The target is the putative transcriptional repressor SmtB from Negativicutes: MALETQAPKLSQEYIQPLADVFKVLGDPTRLRILRLLMNGEVCVRCISEELGMGQSAVSHQLRILRDARLVQFRREGKNVQYSLADAHVFTLLNVGLEHVAE

The starting binder is a nanobody of 124 residues: QVQLVESGGGLVQAGGSLRLSCAASGFTYQRFWSAWFRRAPGKEREFVAAISSSGGTTYYTDSVKGRFTISRDHAKNTVSLQMNSLRPEDTAVYYCARVFPSGGGYSDGNVVYWGQGTRVTVSA

The two are predicted to dock like this:
């Protein structure tokens, strides 16, 4: 008698978007940016300074991350603050870091 | 280890005031926003108030606007919620939280760290 499992529903329509997210995450430069954002919001200039990257290069990477819905931004006066899109992104990154750190 | 501990809950008469406090430990560096959520008996947890990491921007749910004030003390690493003109409808367990900011509204999906909660009872 086969047991009826209540596996999480994973519609076929999500397989490709999920793969696309992991392709975006598979870049060391983008992971360095995301690591900074795991501690809260950070401005573009601050990311540039922390990582030693030009602001245009940072903005380019942030656009890729935003298009993948991994980060968000808000305006605070003349400054633009970036953060992870939500707590799910934080959890995903944290589990990955725990796995590779042994 | 990150821990958030609420205090200041209790019993108060309608029209009265309470000040909740949230102490954080295990943080070495942070740029999170802070928030208060509450859960009334038999209801889902709902957003109450949020404050930016700098303290310069605040948001409130409509039902508490003008009555509640969220604030933070960077030196003590604490966040407070001053609750004035309390109503029986404000009776709930109040949770402090660290959140990623949201432009349109706050939900559990914004929350990275939860506190354990402190009970507030407002009697008629």
């Amino acid at each position: 008698m086969a047991l009826e499992t209540q596996a999480p529903k994973l519609s076929q329509e999500y397989i490709q978007p999920l793969a696309d997210v992991f392709k975006v995450l598979g870049d060391p430069t983008r992971l360095r940016i995301l690591r900074l954002l795991m501690n809260g919001e950070v401005c573009v200039r601050c990311i540039s300074e922390e990582l030693g990257m030009g602001q245009s290069a940072v903005s380019h990477q942030l656009r890729i991350l935003r298009d993948a819905r991994l980060v968000q931004f808000r305006r605070e006066g003349k400054n633009v603050q970036y953060s992870l899109a939500d707590a799910h992104v934080f959890t995903l990154l944290n589990v990955g870091l725990e796995h590779v750190a042994e | 280890q990150v821990q958030l501990v609420e205090s200041g809950g209790g019993l108060v008469q309608a029209g009265g005031s309470l000040r909740l406090s949230c102490a954080a430990s295990g943080f070495t560096y942070q740029r999170f926003w802070s928030a208060w959520f509450r859960r009334a008996p038999g209801k889902e947890r709902e957003f109450v108030a949020a404050i930016s990491s700098s303290g310069g921007t605040t948001y409130y749910t409509d039902s508490v606007k003008g009555r509640f004030t969220i604030s933070r003390d960077h030196a003590k690493n604490t966040v407070s919620l001053q609750m004035n003109s309390l109503r029986p409808e404000d009776t709930a367990v109040y949770y402090c939280a660290r959140v990623f900011p949201s432009g349109g509204g706050y939900s559990d999906g914004n929350v990275v760290y939860w506190g354990q909660g402190t009970r507030v009872t407002v009697s008629a």

The site on the target comprises helical residues Leu36, Met38, Asn39, Ala87 and Phe90, strand residues Gln72, Arg74, Glu76, Ser83 and Leu84, and loop residues Gly40, Glu41, Val42, Ala85 and Asp86. The nanobody's CDR1 loop lies along target residues 39 to 41, while CDR3 meets Gln72 and the stretch from Ser83 to Phe90. Numbering is sequential along each chain, with no antibody scheme. Every structure here is computed, and every verdict on binding is predicted from it, not measured.

What happens if CDR1 takes two mutations, arginine 31 to alanine and phenylalanine 32 to methionine? Predicted binding is reduced, so the starting design remains the baseline. Arg31 makes backbone hydrogen bonds with target Asn39 and Glu41, and Phe32 rests against Asn39 and Gly40. The variant cannot be placed reliably, and the two effects cannot be separated.

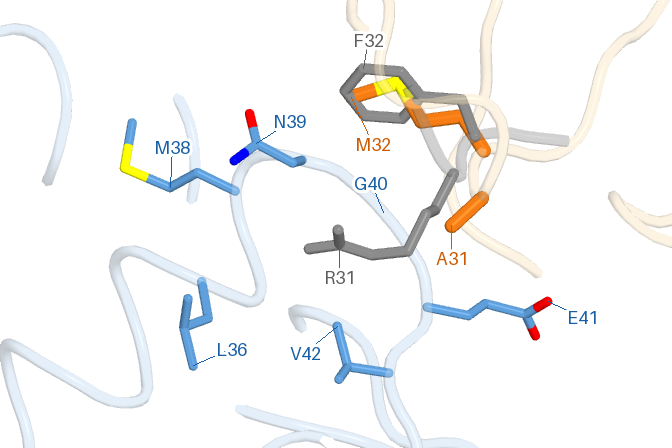
Arginine 31 to alanine and phenylalanine 32 to methionine, with old side chains gray, new ones orange, and target residues, including Asn39, Gly40 and Glu41, blue. The close-ups each come from a single predicted structure, whose polar contacts are dashed; some don't hold up in repeat predictions, and the text doesn't count them.

Does valine 111 to glutamine, in CDR3, make a difference? It is predicted to be neutral and is not kept. Either side chain only grazes target Ala87, and contacts gained elsewhere, including a hydrogen bond from binder Ser53 to target Glu41, bring no evident advantage.

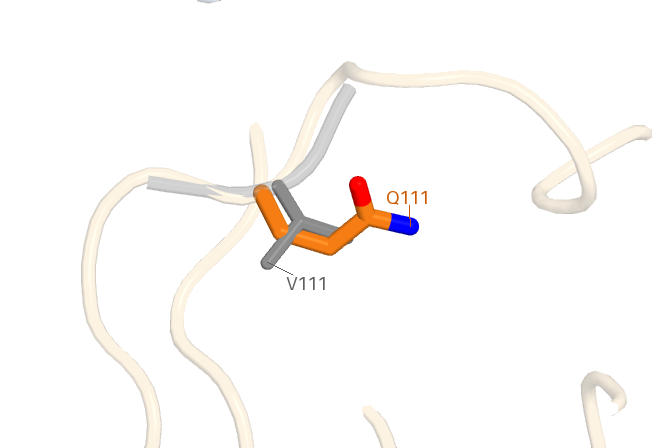
Valine 111 to glutamine, with no target residue close enough to be drawn.

What about phenylalanine 100 to arginine, also in CDR3? The modelled interaction gets much weaker. The ring lies against target Ser83, Leu84 and Phe90, a largely nonpolar patch that probably accommodates a charge poorly, though the variant has no dependable bound structure.

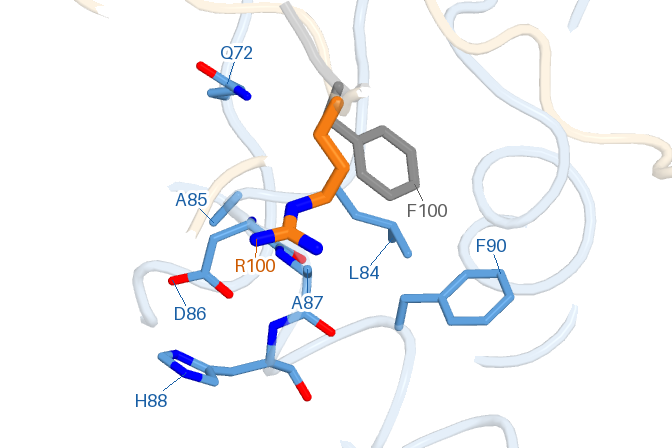
Phenylalanine 100 to arginine, laid onto the earlier pose, near target Leu84, Asp86 and Phe90.

How does phenylalanine 32 to asparagine fare? It is predicted to be highly damaging, and the binder's placement becomes uncertain. A small amide presumably cannot replace the broad ring covering target Asn39 and Gly40.

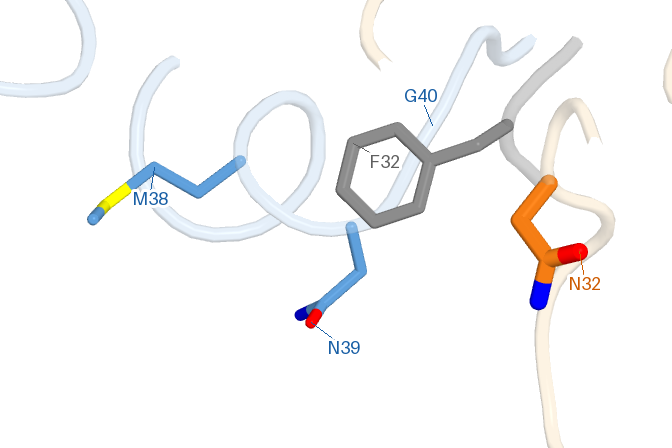
Phenylalanine 32 to asparagine, near target Met38, Asn39 and Gly40.

And phenylalanine 100 to leucine? Predicted binding is improved, and this variant becomes the baseline. Leucine keeps the contact with target Leu84 and trades Ser83 and Phe90 for Asp86. Binder Ser53 also gains a hydrogen bond to target Glu41, and binder Pro101 meets target Arg74. A smaller hydrophobic side chain may let the loops settle more comfortably.

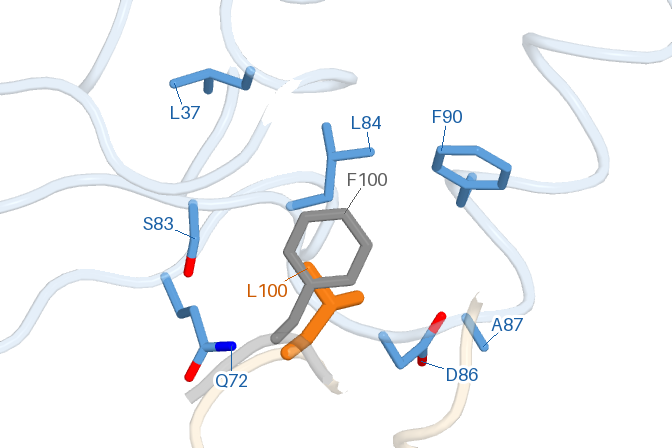
Phenylalanine 100 to leucine, near target Ser83, Leu84, Asp86 and Phe90.

What does glutamine 30 to aspartate do in CDR1? It is predicted to be beneficial and joins the baseline. Both residues merely brush target Asn39. Binder Tyr29 now leans on Asn39, while binder Arg31 and Pro101 lose their packing against target Glu41 and Arg74, respectively. The loop may shift, but the contacts offer no clear explanation.

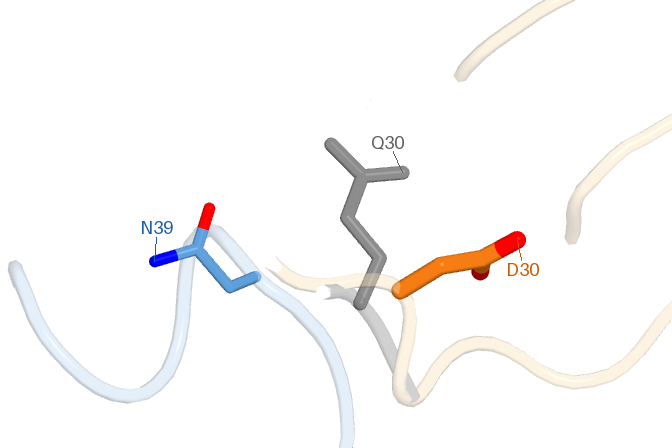
Glutamine 30 to aspartate, beside target Asn39.

What follows from pairing glycine 103 to arginine with asparagine 110 to methionine in CDR3? The modelled interaction gets stronger, and both are carried forward. Position 103 has no lasting target contact before or after. Asn110 only skims target Ala87, whereas the longer methionine lies against Asp86. That packing may help, but neither mutation is tested alone.

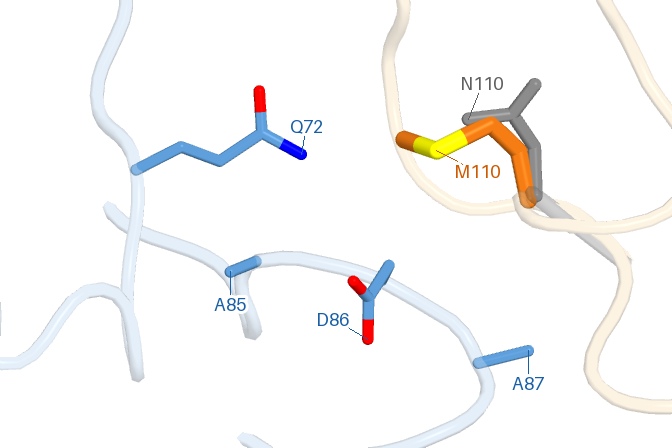
Asparagine 110 to methionine, near target Ala85, Asp86 and Ala87.

Does tyrosine 113 to phenylalanine, at the end of CDR3, matter? Predicted binding is essentially unchanged, and the baseline keeps tyrosine. Both rings contact target Phe90, suggesting that the hydroxyl contributes little.

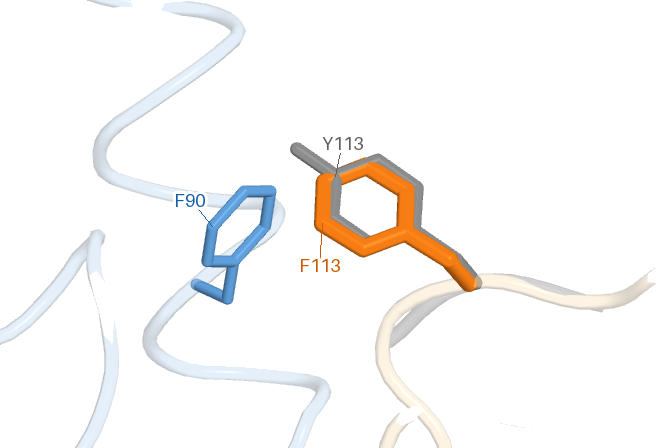
Tyrosine 113 to phenylalanine, beside target Phe90.

What of tryptophan 33 to alanine in CDR1, together with serine 53 to threonine in CDR2? The pair is predicted to be strongly deleterious. Alanine loses tryptophan's hydrogen bond to target Glu41 and its contact with Arg74, while threonine preserves serine's bond to Glu41. The missing indole is the likelier cause, although this variant does not isolate it.

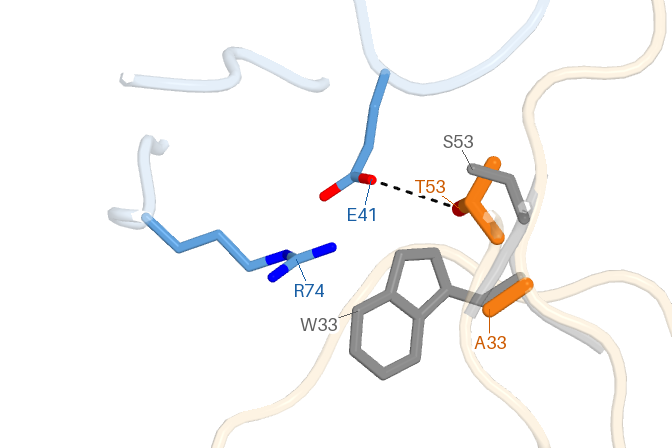
Tryptophan 33 to alanine and serine 53 to threonine, near target Glu41 and Arg74.

How does CDR3 respond to proline 101 to alanine plus glycine 109 to lysine? Predicted binding is reduced. Their backbone hydrogen bonds, to target Gln72 and Ala87 respectively, survive, but proline's contact with target Ser83 goes, while binder Arg103 reaches target Arg74. Proline and glycine both have unusual backbone preferences, so either replacement could strain the loop.

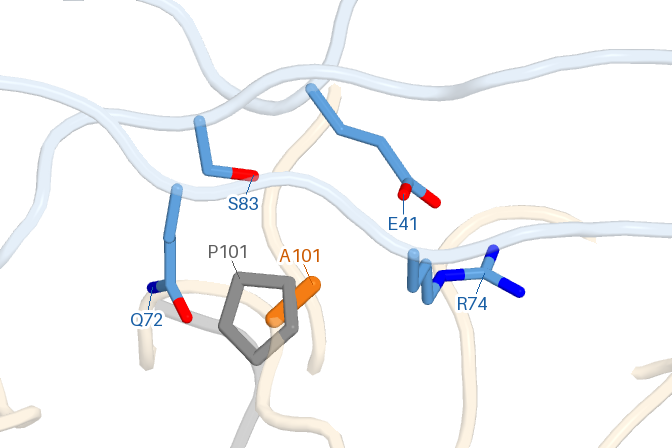
Proline 101 to alanine, near target Gln72, Arg74 and Ser83.

What if arginine 31 to lysine accompanies leucine 100 to phenylalanine? The modelled interaction gets weaker. Lysine retains the backbone bonds to target Asn39 and Glu41, and phenylalanine adds target Ser83, Ala87 and Phe90 to leucine's contacts. Touching more need not mean fitting better. The result agrees with the earlier preference for leucine, though lysine may contribute.

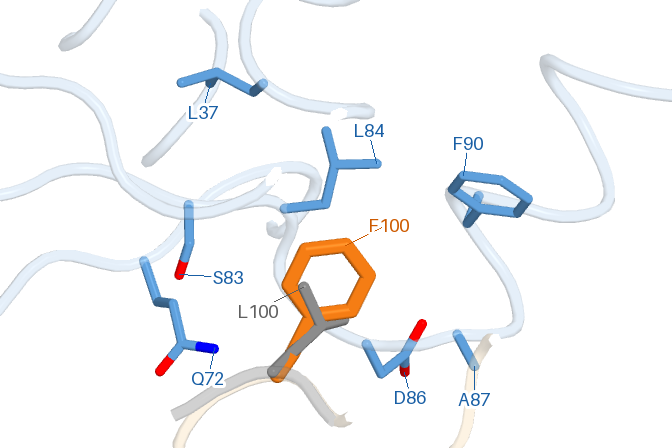
Leucine 100 to phenylalanine, near target Ser83, Leu84, Asp86, Ala87 and Phe90.

Where does tryptophan 33 to histidine lead? It is predicted to be deleterious. Histidine still hydrogen-bonds to target Glu41, and it replaces packing against Arg74 with another hydrogen bond. The larger indole may simply offer that arginine a better surface.

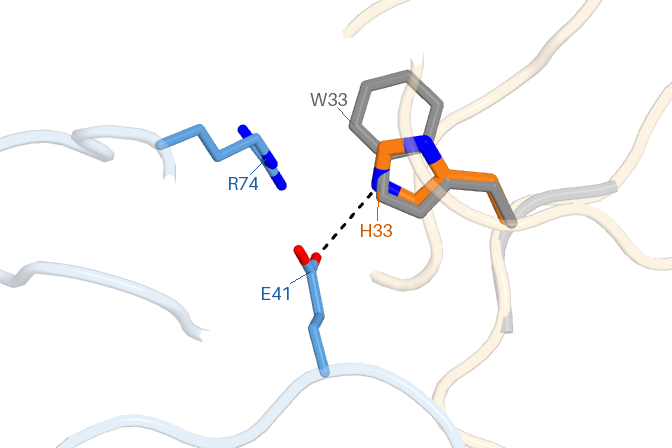
Tryptophan 33 to histidine, near target Glu41 and Arg74.

What should we expect of valine 111 to lysine? Predicted binding is sharply reduced, and no reliable complex emerges. Valine hardly reaches target Ala87 and glutamine is tolerated on the starting design, so the contacts do not explain this. The added positive charge is one possibility.

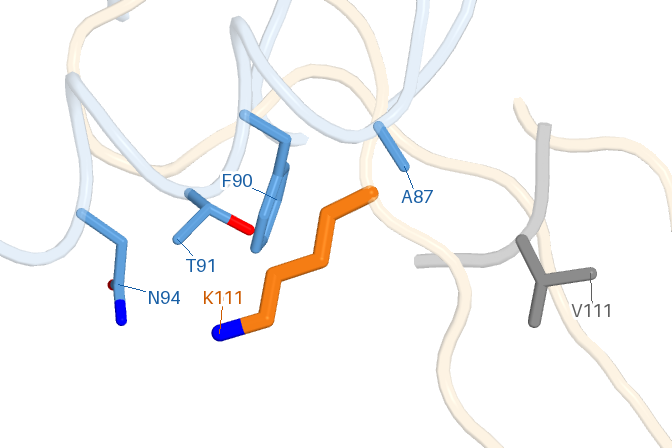
Valine 111 to lysine, laid onto the earlier pose, near target Ala87, Phe90, Thr91 and Asn94.

How about phenylalanine 32 to histidine? It is predicted to be very damaging, leaving the binding geometry unresolved. Histidine is aromatic, but perhaps too small or polar to cover target Asn39 and Gly40 as phenylalanine does.

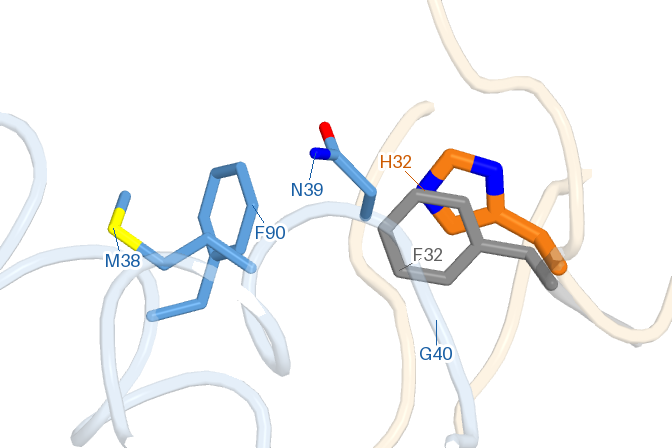
Phenylalanine 32 to histidine, laid onto the earlier pose, near target Met38, Asn39 and Gly40.

What comes of arginine 31 to histidine with tyrosine 113 to leucine? The modelled interaction gets far weaker. In the baseline, Arg31 runs along target Asn39 to Glu41 and Tyr113 meets target Phe90. Without a trustworthy structure for the variant, either region or both could be responsible.

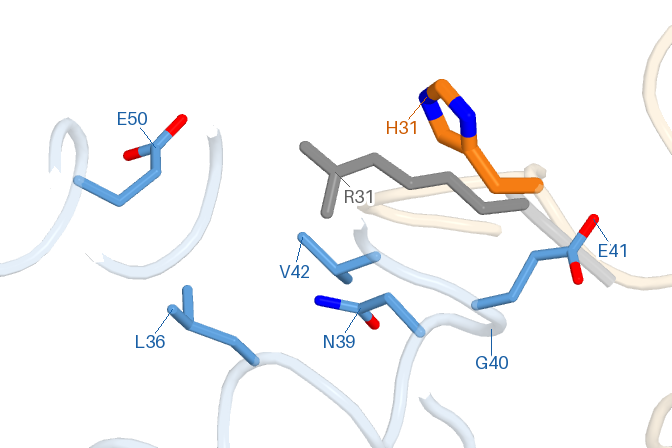
Arginine 31 to histidine, laid onto the earlier pose, near target Asn39, Gly40, Glu41 and Glu50.

And arginine 31 to asparagine, alone? Predicted binding is greatly reduced, with no convincing placement. Arg31's hydrogen bonds to target Asn39 and Glu41 use its backbone, yet its side chain evidently matters in the model. Its length, or its positive charge near acidic Glu41, may be why.

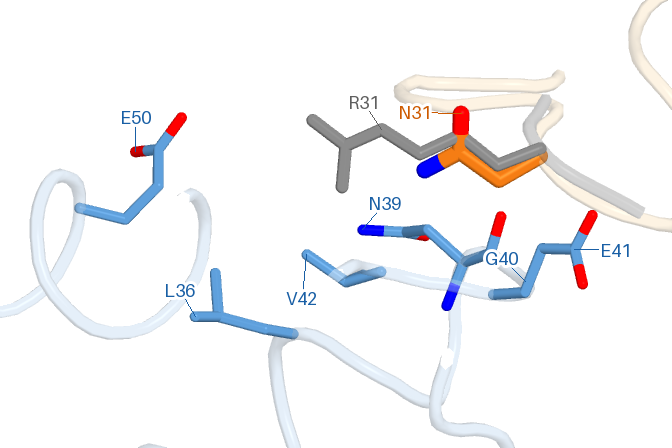
Arginine 31 to asparagine, laid onto the earlier pose, near target Asn39, Gly40, Glu41 and Glu50.

What is the effect of proline 101 to histidine? It is predicted to be deleterious. The backbone bond to target Gln72 persists, but the side chain meets Arg74 instead of Ser83, and binder Ser53 loses its bond to target Glu41. Proline's compact, rigid ring may help seat this region.

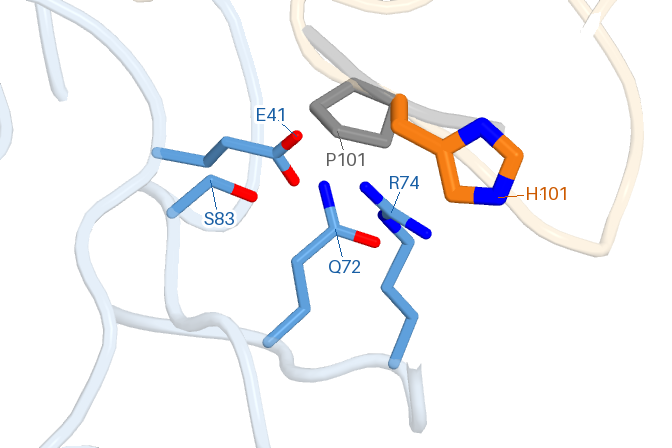
Proline 101 to histidine, near target Glu41, Gln72, Arg74 and Ser83.

How does phenylalanine 32 to isoleucine compare with the baseline? The modelled interaction gets much weaker, and the binder finds no well-defined position. Hydrophobicity alone seems insufficient: a flat ring probably suits the surface at target Asn39 and Gly40 better than a branched chain.

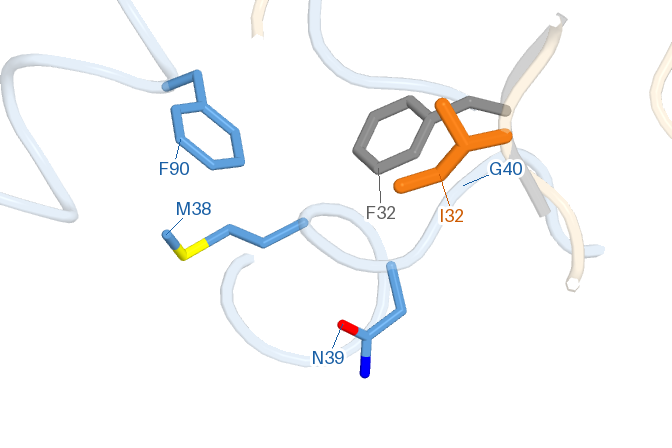
Phenylalanine 32 to isoleucine, near target Met38, Asn39 and Gly40.

What happens with leucine 100 to arginine and tyrosine 113 to tryptophan? Together they are predicted to be severely damaging. Leu100 contacts target Leu84 and Asp86, and Tyr113 contacts target Phe90, but their replacements cannot be located with confidence. The outcome echoes the earlier arginine at position 100, leaving tryptophan's own effect unknown.

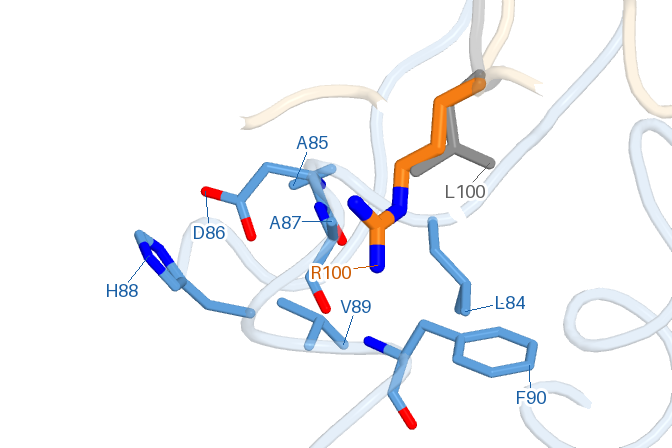
Leucine 100 to arginine, laid onto the earlier pose, near target Leu84, Asp86 and Phe90.

The best design overall carries glutamine 30 to aspartate, phenylalanine 100 to leucine, glycine 103 to arginine and asparagine 110 to methionine. Its predicted binding is greatly improved over the start, with moderate confidence in the modelled interface.

Its sequence is: QVQLVESGGGLVQAGGSLRLSCAASGFTYDRFWSAWFRRAPGKEREFVAAISSSGGTTYYTDSVKGRFTISRDHAKNTVSLQMNSLRPEDTAVYYCARVLPSRGGYSDGMVVYWGQGTRVTVSA

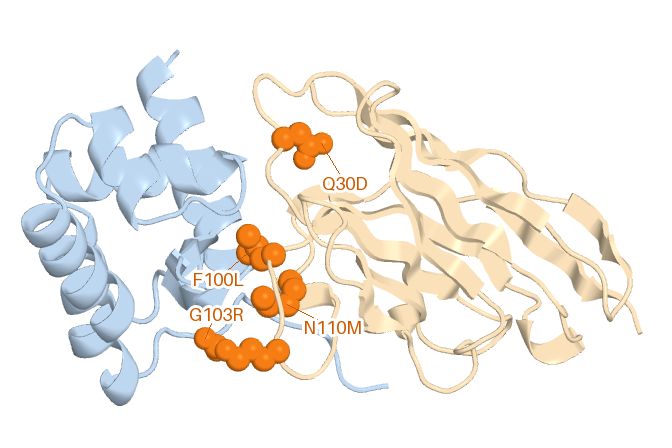
The whole final complex, with the target pale blue, the binder pale orange and the side chains that differ from the start as orange spheres.

What, then, does this target want from a binder? In CDR1, the predictions favor arginine at 31, with its backbone bonded to target Asn39 and Glu41, phenylalanine at 32 over Asn39 and Gly40, and tryptophan at 33 engaging Glu41 and Arg74. A hydroxyl at binder position 53 also bonds to Glu41. Aspartate is preferred to glutamine at 30, despite little direct contact.

In CDR3, they favor a medium-sized hydrophobic leucine at 100 against target Leu84 and Asp86, and retaining Pro101 and Gly109, whose backbones bond to target Gln72 and Ala87. Binder Val112 and a tyrosine or phenylalanine at 113 cover target Phe90. Arginine at 103 and methionine at 110 are supported only as a pair.

The predictions argue most strongly against replacing the binder's Phe32, placing asparagine at 31, or introducing arginine at 100 or lysine at 111. They also disfavor shrinking Trp33 or exchanging Pro101, even when the replacement makes a new contact.